# Designing a Minibinder for a Treponema Chemotaxis Protein

A lone phenylalanine stood out among the mostly aliphatic side chains of a helical site on the target, a methyl-accepting chemotaxis protein from Treponema phagedenis. All structures and outcomes described here were computed, and none came from an assay.

Target sequence: MSYKLSKKSEGLLQASSIIQNIASQTNLLAMNASIEAAHAGDSGKGFAVVAGEIRKLANETTIHGMEIAKILKETSEIINALKDSGKMAEQVFGSVFNLTNRFSTGKSYYAGNTRTEQT

Starting binder sequence: DSDVIDLLIDILRKLAAALRAMGDFLRQRGYDSPKGKQIKEIAEAIISALEPLIEVLEDDRDDDDDDDD

The 69-residue binder laid two helices along the target, and the first reached that phenylalanine, F47. Each design was made from the best one so far, called the template, and compared with it.

## 1. Position 5

The first mutation was I to L at position 5, in helix 1, where the isoleucine packed against target L12. The variant showed parity in predicted affinity, and the template stayed. L5 left L12 and only grazed target I68, suggesting that the original contact contributed little.

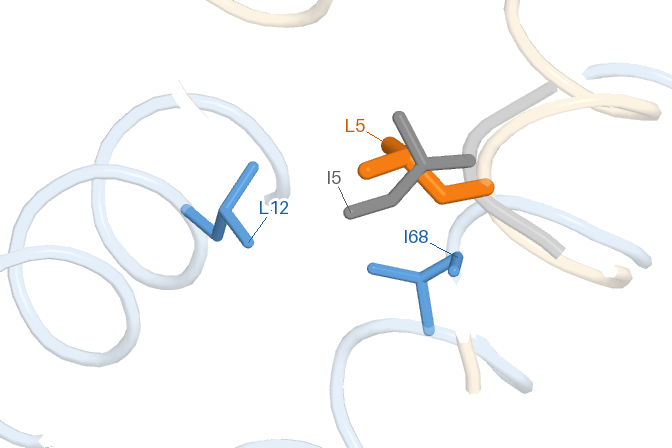
I to L at position 5 near target L12 and I68, with the old side chain gray, the new one orange and target residues blue. Dashes in these pictures mark polar contacts in a single prediction; the text counts only contacts that most of the models share.

## 2. Position 46

In helix 2, I46 rested on target Q25 and T26 and was changed to L. In our computational screen, this was predicted to leave binding unchanged, so it was not kept. L46 held T26 and traded Q25 for I22, apparently an even exchange between similarly hydrophobic isomers.

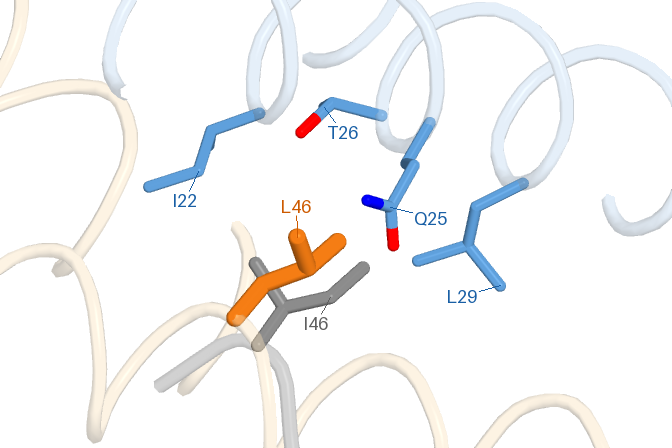
I to L at position 46, with target I22, Q25, T26 and L29.

## 3. Positions 14 and 63

This design combined K to T at position 14 with D to E at position 63. K14, in helix 1, lay against target L57, while D63, in helix 2, formed a salt bridge with target K8.

The variant was modelled to bind more loosely and was dropped. No reliable pose emerged. Threonine lacks the long aliphatic stem of lysine, and glutamate shifts the charge outward, but neither mutation could be blamed individually.

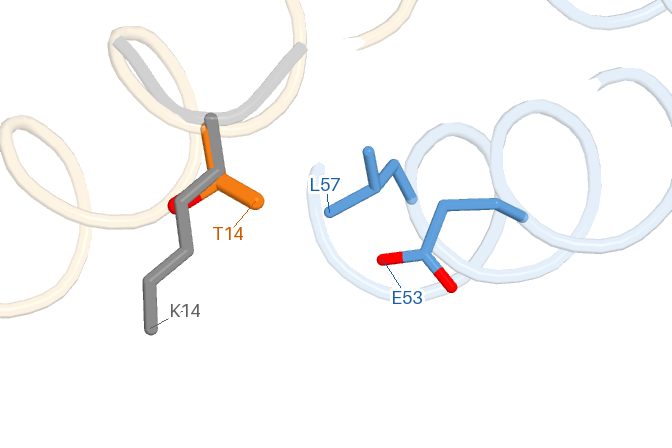
K to T at position 14, with target E53 and L57.

## 4. Position 7

The mutation L to P at position 7 replaced a helix 1 leucine that packed on target H64. Predicted affinity remained about level, leaving the template in place. P7 made no lasting contact. Proline usually disrupts helices, but the cost may have been small this near the helix's start.

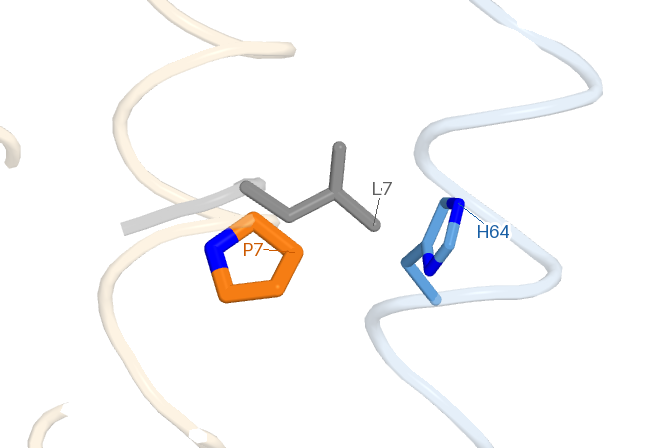
L to P at position 7, beside target H64.

## 5. Positions 31, 42 and 56

Three mutations came together: Y to W at position 31 in the connecting loop, and I to T at position 42 and V to Y at position 56 in helix 2. Of the old residues, only I42 touched the target consistently, at L29.

The screen predicted stronger binding, and this design became the template. W31 packed on target A40 and F47, Y56 reached G11 and A15, and T42 retained L29. The larger rings plausibly helped by covering surface beside small target residues, although the shares of the three mutations were unresolved.

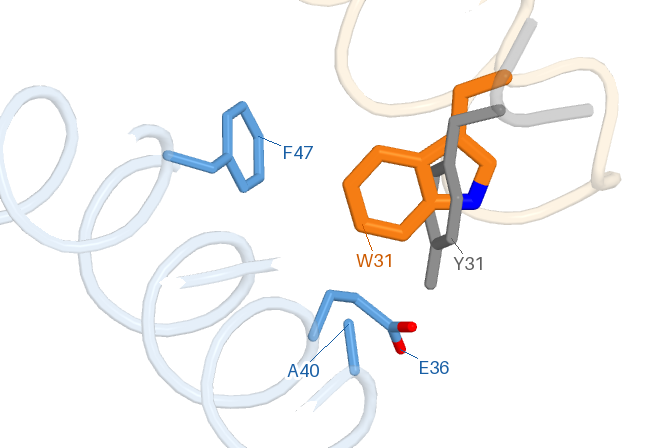
Y to W at position 31, with target E36, A40 and F47.

## 6. Positions 4, 42 and 46

Next came V to T at position 4, T to N at position 42 and I to Y at position 46. V4, in helix 1, touched target I68, T42 touched L29, and I46 touched Q25 and T26.

The variant was expected to bind more loosely and was discarded. T4 and N42 kept their partners, while Y46 added L29 and a hydrogen bond to Q25. Elsewhere, binder L53 gained target I18 and Y56 gained L12, but M22 lost V50 and A49 lost I22. Added polarity against hydrophobic partners, or a shift forced by the ring, may have outweighed the new bond.

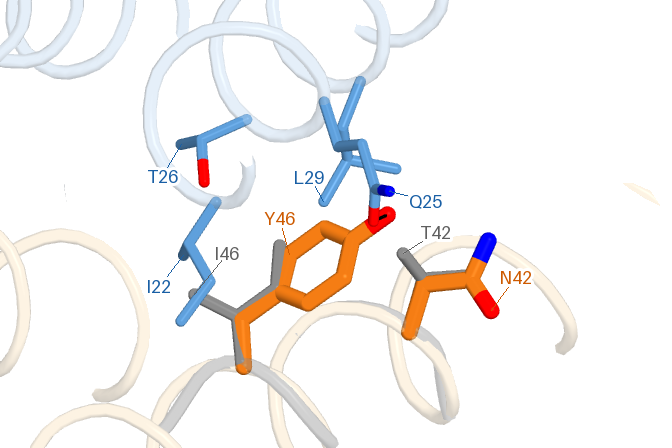
I to Y at position 46 and T to N at position 42, with target I22, Q25, T26 and L29.

## 7. Position 49

A49, in helix 2, packed on target I22 and was enlarged to L. The outcome was parity in predicted affinity, and the alanine stayed. L49 still touched I22, while binder M22 gained target A33 and I39 gained N32. The extra bulk seemed to be tolerated but unnecessary.

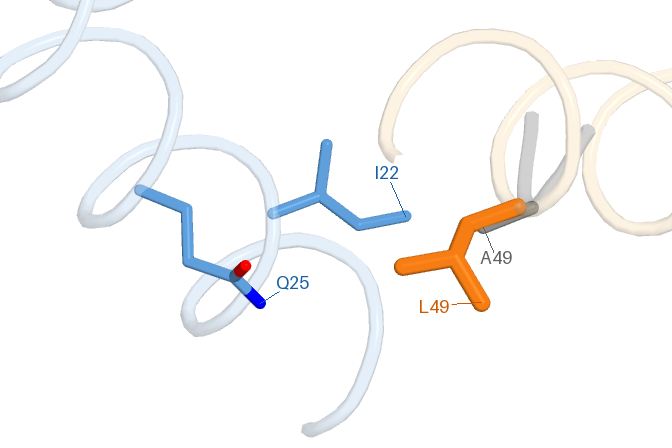
A to L at position 49, with target I22 and Q25.

## 8. Positions 15 and 31

This design paired L to F at position 15 with W to M at position 31. L15, midway along helix 1, packed on target T26 and L57, and W31 covered A40 and F47.

The pair was predicted to weaken binding and was rejected. The complex could not be modelled with confidence. A rigid ring might have crowded position 15, or methionine might have covered less surface than tryptophan, or both.

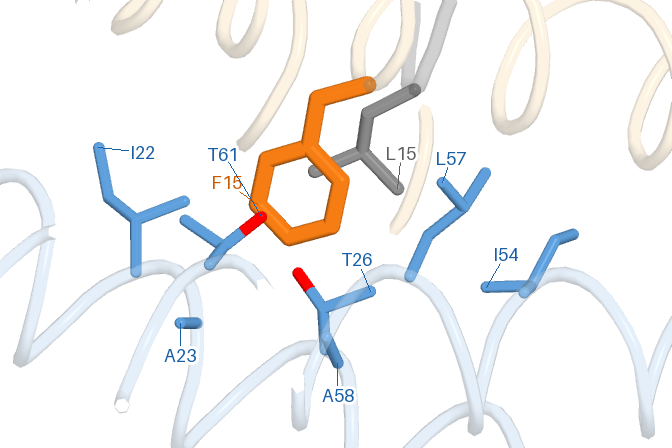
L to F at position 15, with surrounding target residues including T26, I54 and L57.

## 9. Position 36

The mutation G to S at position 36 altered a residue early in helix 2 that had no stable target contact. The variant was modelled to bind more tightly and became the template.

Binder S36 hydrogen-bonded to target E36, as did binder S33. I39 also gained target N32, while D60 lost L12. A small hydroxyl suits a neighboring carboxylate, and replacing glycine may also have steadied the helix.

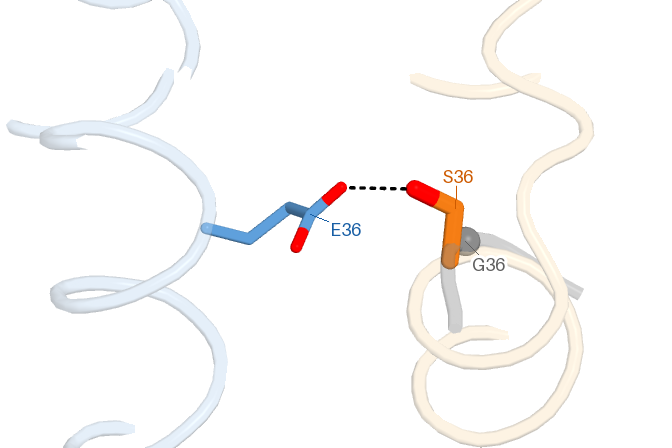
G to S at position 36, beside target E36.

## 10. Position 1

At the binder's amino terminus, D1 made no steady contact and was changed to M. Predicted affinity rose, and the mutation was carried forward.

M1 packed on target I71 and L72. Binder D60 recovered target L12, and Y56 lost G11. A flexible nonpolar side chain probably matched this hydrophobic patch better than a charged one, extending the interface.

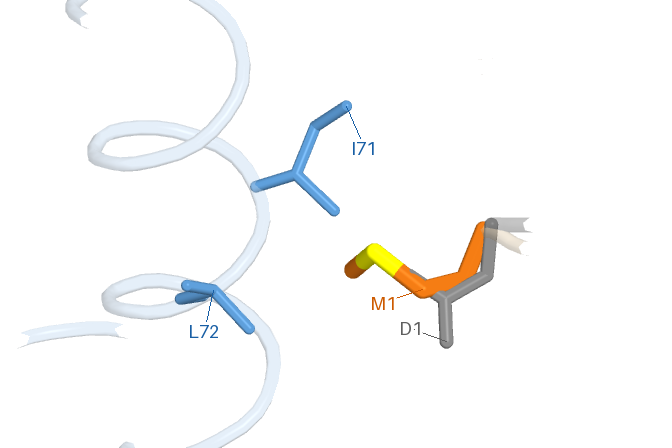
D to M at position 1, with target I71 and L72.

## 11. Position 19

L19, in helix 1, packed on target I54 and was replaced with W. The screen predicted much weaker binding, so the leucine stayed. No dependable pose was found. The bulky indole probably could not fit where the helices met closely.

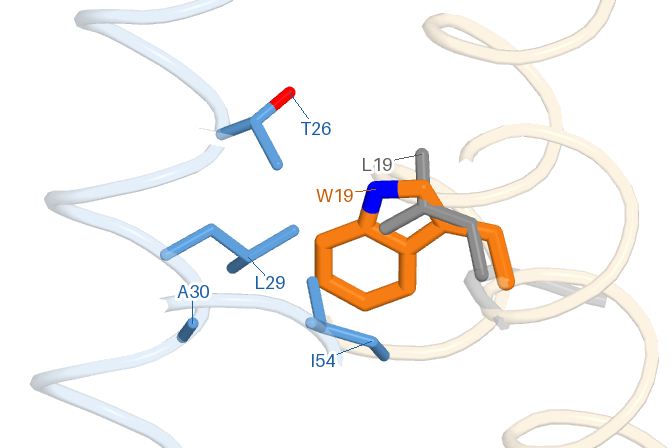
L to W at position 19, with target T26, L29, A30 and I54.

## 12. Position 15

The mutation L to R at position 15 replaced the leucine lying against target T26 and L57. The variant was expected to bind far more loosely and was abandoned.

Again the pose was uncertain. Burying a charge in a largely nonpolar site would be costly. Both arginine and the phenylalanine of design 8 were also larger than leucine, consistent with limited room, though that design carried a second mutation.

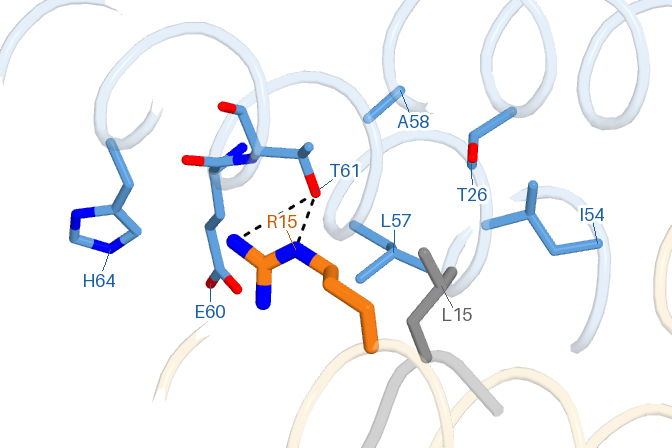
L to R at position 15, with surrounding target residues including T26, I54, L57 and T61.

## 13. Positions 11 and 26

Helix 1 received I to V at position 11 and L to I at position 26. I11 touched target T61 and H64, and L26 touched F47. The variant showed a gain in predicted affinity and became the template.

V11 packed on target L57, E60 and T61, and I26 kept F47. Binder L8 picked up target H64, while W31 lost a contact with S43. The helix may have seated better, but neither mutation was tested alone.

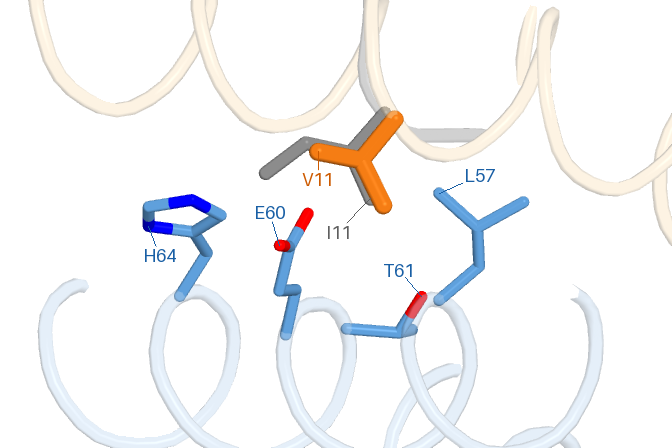
I to V at position 11, with target L57, E60, T61 and H64.

## 14. Positions 7, 35 and 53

This design combined L to P at position 7, K to G at position 35 and L to T at position 53. L7 touched target H64, and in helix 2, K35 touched E36 and L53 touched I19. Binding was predicted to be essentially unchanged, and none was adopted.

P7 and G35 only brushed their partners, while T53 kept I19. Binder L12 gained target I19, W31 gained E36 and I39 gained F47, but M1 lost I68. Neighbors may have compensated for the smaller side chains.

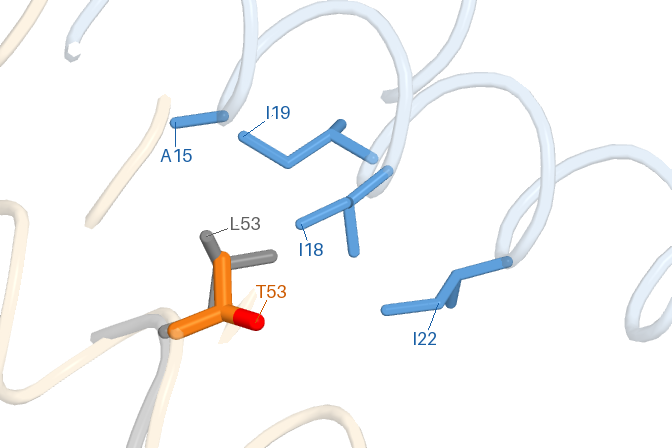
L to T at position 53, with target A15, I18, I19 and I22.

## 15. Positions 46 and 53

Here I to L at position 46 accompanied L to T at position 53. I46 packed on target T26 and L29, and L53 on I19. The variant was modelled to bind about as tightly as the template, which was retained.

Both new residues kept those contacts, and L46 added Q25. Binder L12 again reached target I19, perhaps filling space left by the shorter threonine.

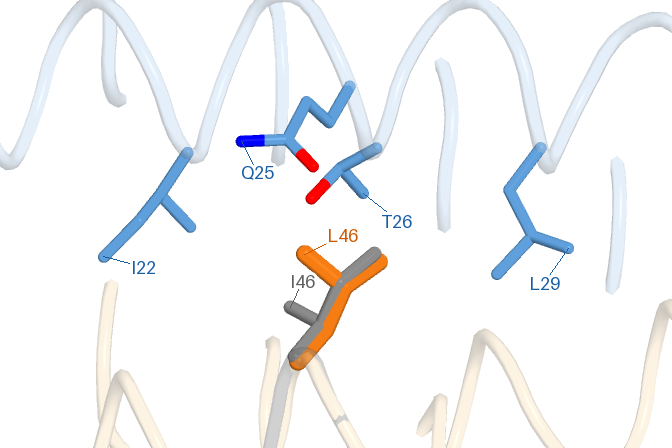
I to L at position 46, with target I22, Q25, T26 and L29.

## 16. Position 31

The loop residue W31, which covered target A40, G44 and F47, was changed to K. Predicted affinity fell, and the tryptophan stayed.

K31 found no steady partner, and binder R29 lost its hydrogen bond to the backbone of target S43. This isolated mutation suggested that the broad ring anchored the loop, in keeping with the tyrosine's lack of contact and the weaker prediction for the methionine-containing design.

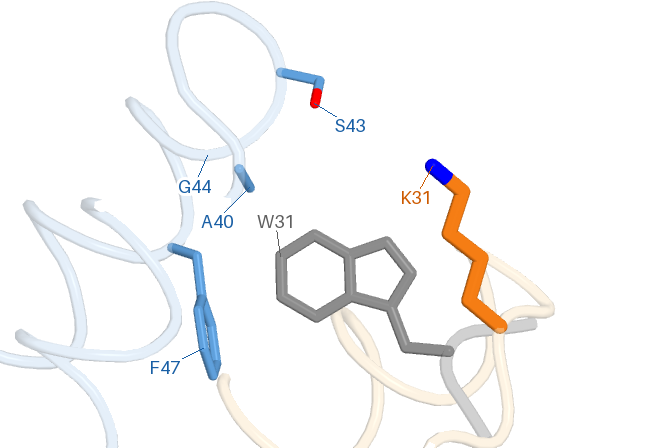
W to K at position 31, with target A40, S43, G44 and F47.

## 17. Positions 7 and 22

Helix 1 received L to P at position 7 and M to A at position 22. L7 touched target H64, while M22 reached A33, F47, V50, A51 and I54. The screen predicted little change in binding, and the template stood.

P7 scarcely met H64, and A22 kept only F47. Binder W31 gained target E36, but M1 lost I68 and L72, and A18 lost I54. The contacts did not explain why so much packing could be spared.

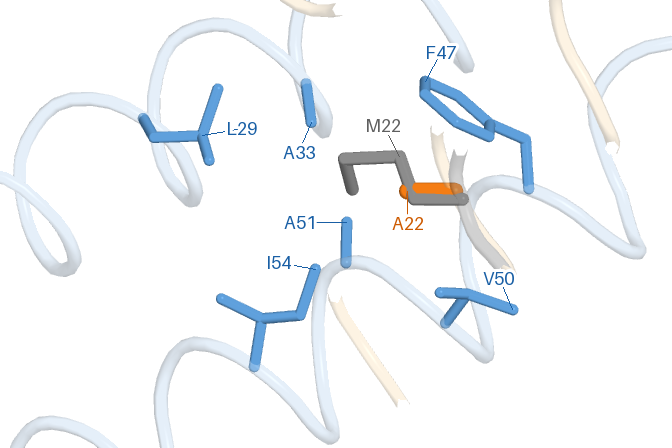
M to A at position 22, with target L29, A33, F47, V50, A51 and I54.

## The resulting binder

Design 13 was the best overall, with a confidently modelled interface and far stronger predicted binding than the start. It carried M1, V11, I26, W31, S36, T42 and Y56.

Final sequence: MSDVIDLLIDVLRKLAAALRAMGDFIRQRGWDSPKSKQIKETAEAIISALEPLIEYLEDDRDDDDDDDD

In its final model, Y56 hydrogen-bonded to the backbone of target G11 and L12, and binder D64 supplied the salt bridge to target K8. The S36 hydrogen bond was no longer among the steady contacts.

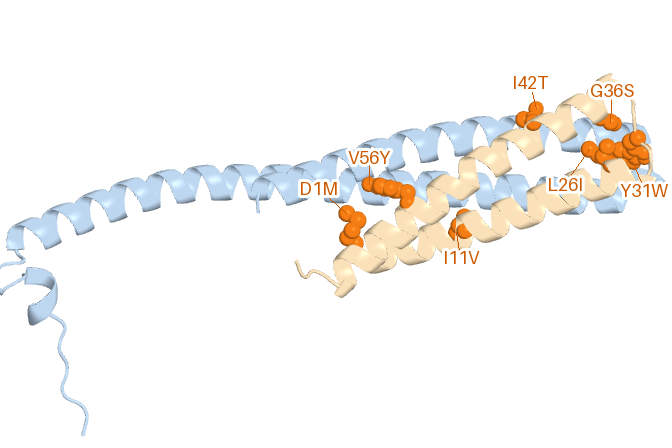
The final complex, with the target pale blue, the binder pale orange and side chains that differed from the start as orange spheres.

## What the target favored

The predictions favored leucine at binder positions 15 and 19, against the target surface formed by T26, I54 and L57. Around this center, they favored tryptophan at position 31 over target A40, G44 and F47, methionine at position 1 against I71 and L72, and serine at position 36 near E36. V11, I26, T42 and Y56 were favored only in combinations.

Positions 5, 7, 22, 35, 49 and 53 tolerated the substitutions tried, and position 46 accepted either isoleucine or leucine. The predictions argued most strongly against tryptophan at position 19 and arginine at position 15. They also disfavored lysine at position 31 and, as groups, T14 with E63, F15 with M31, and T4 with N42 and Y46.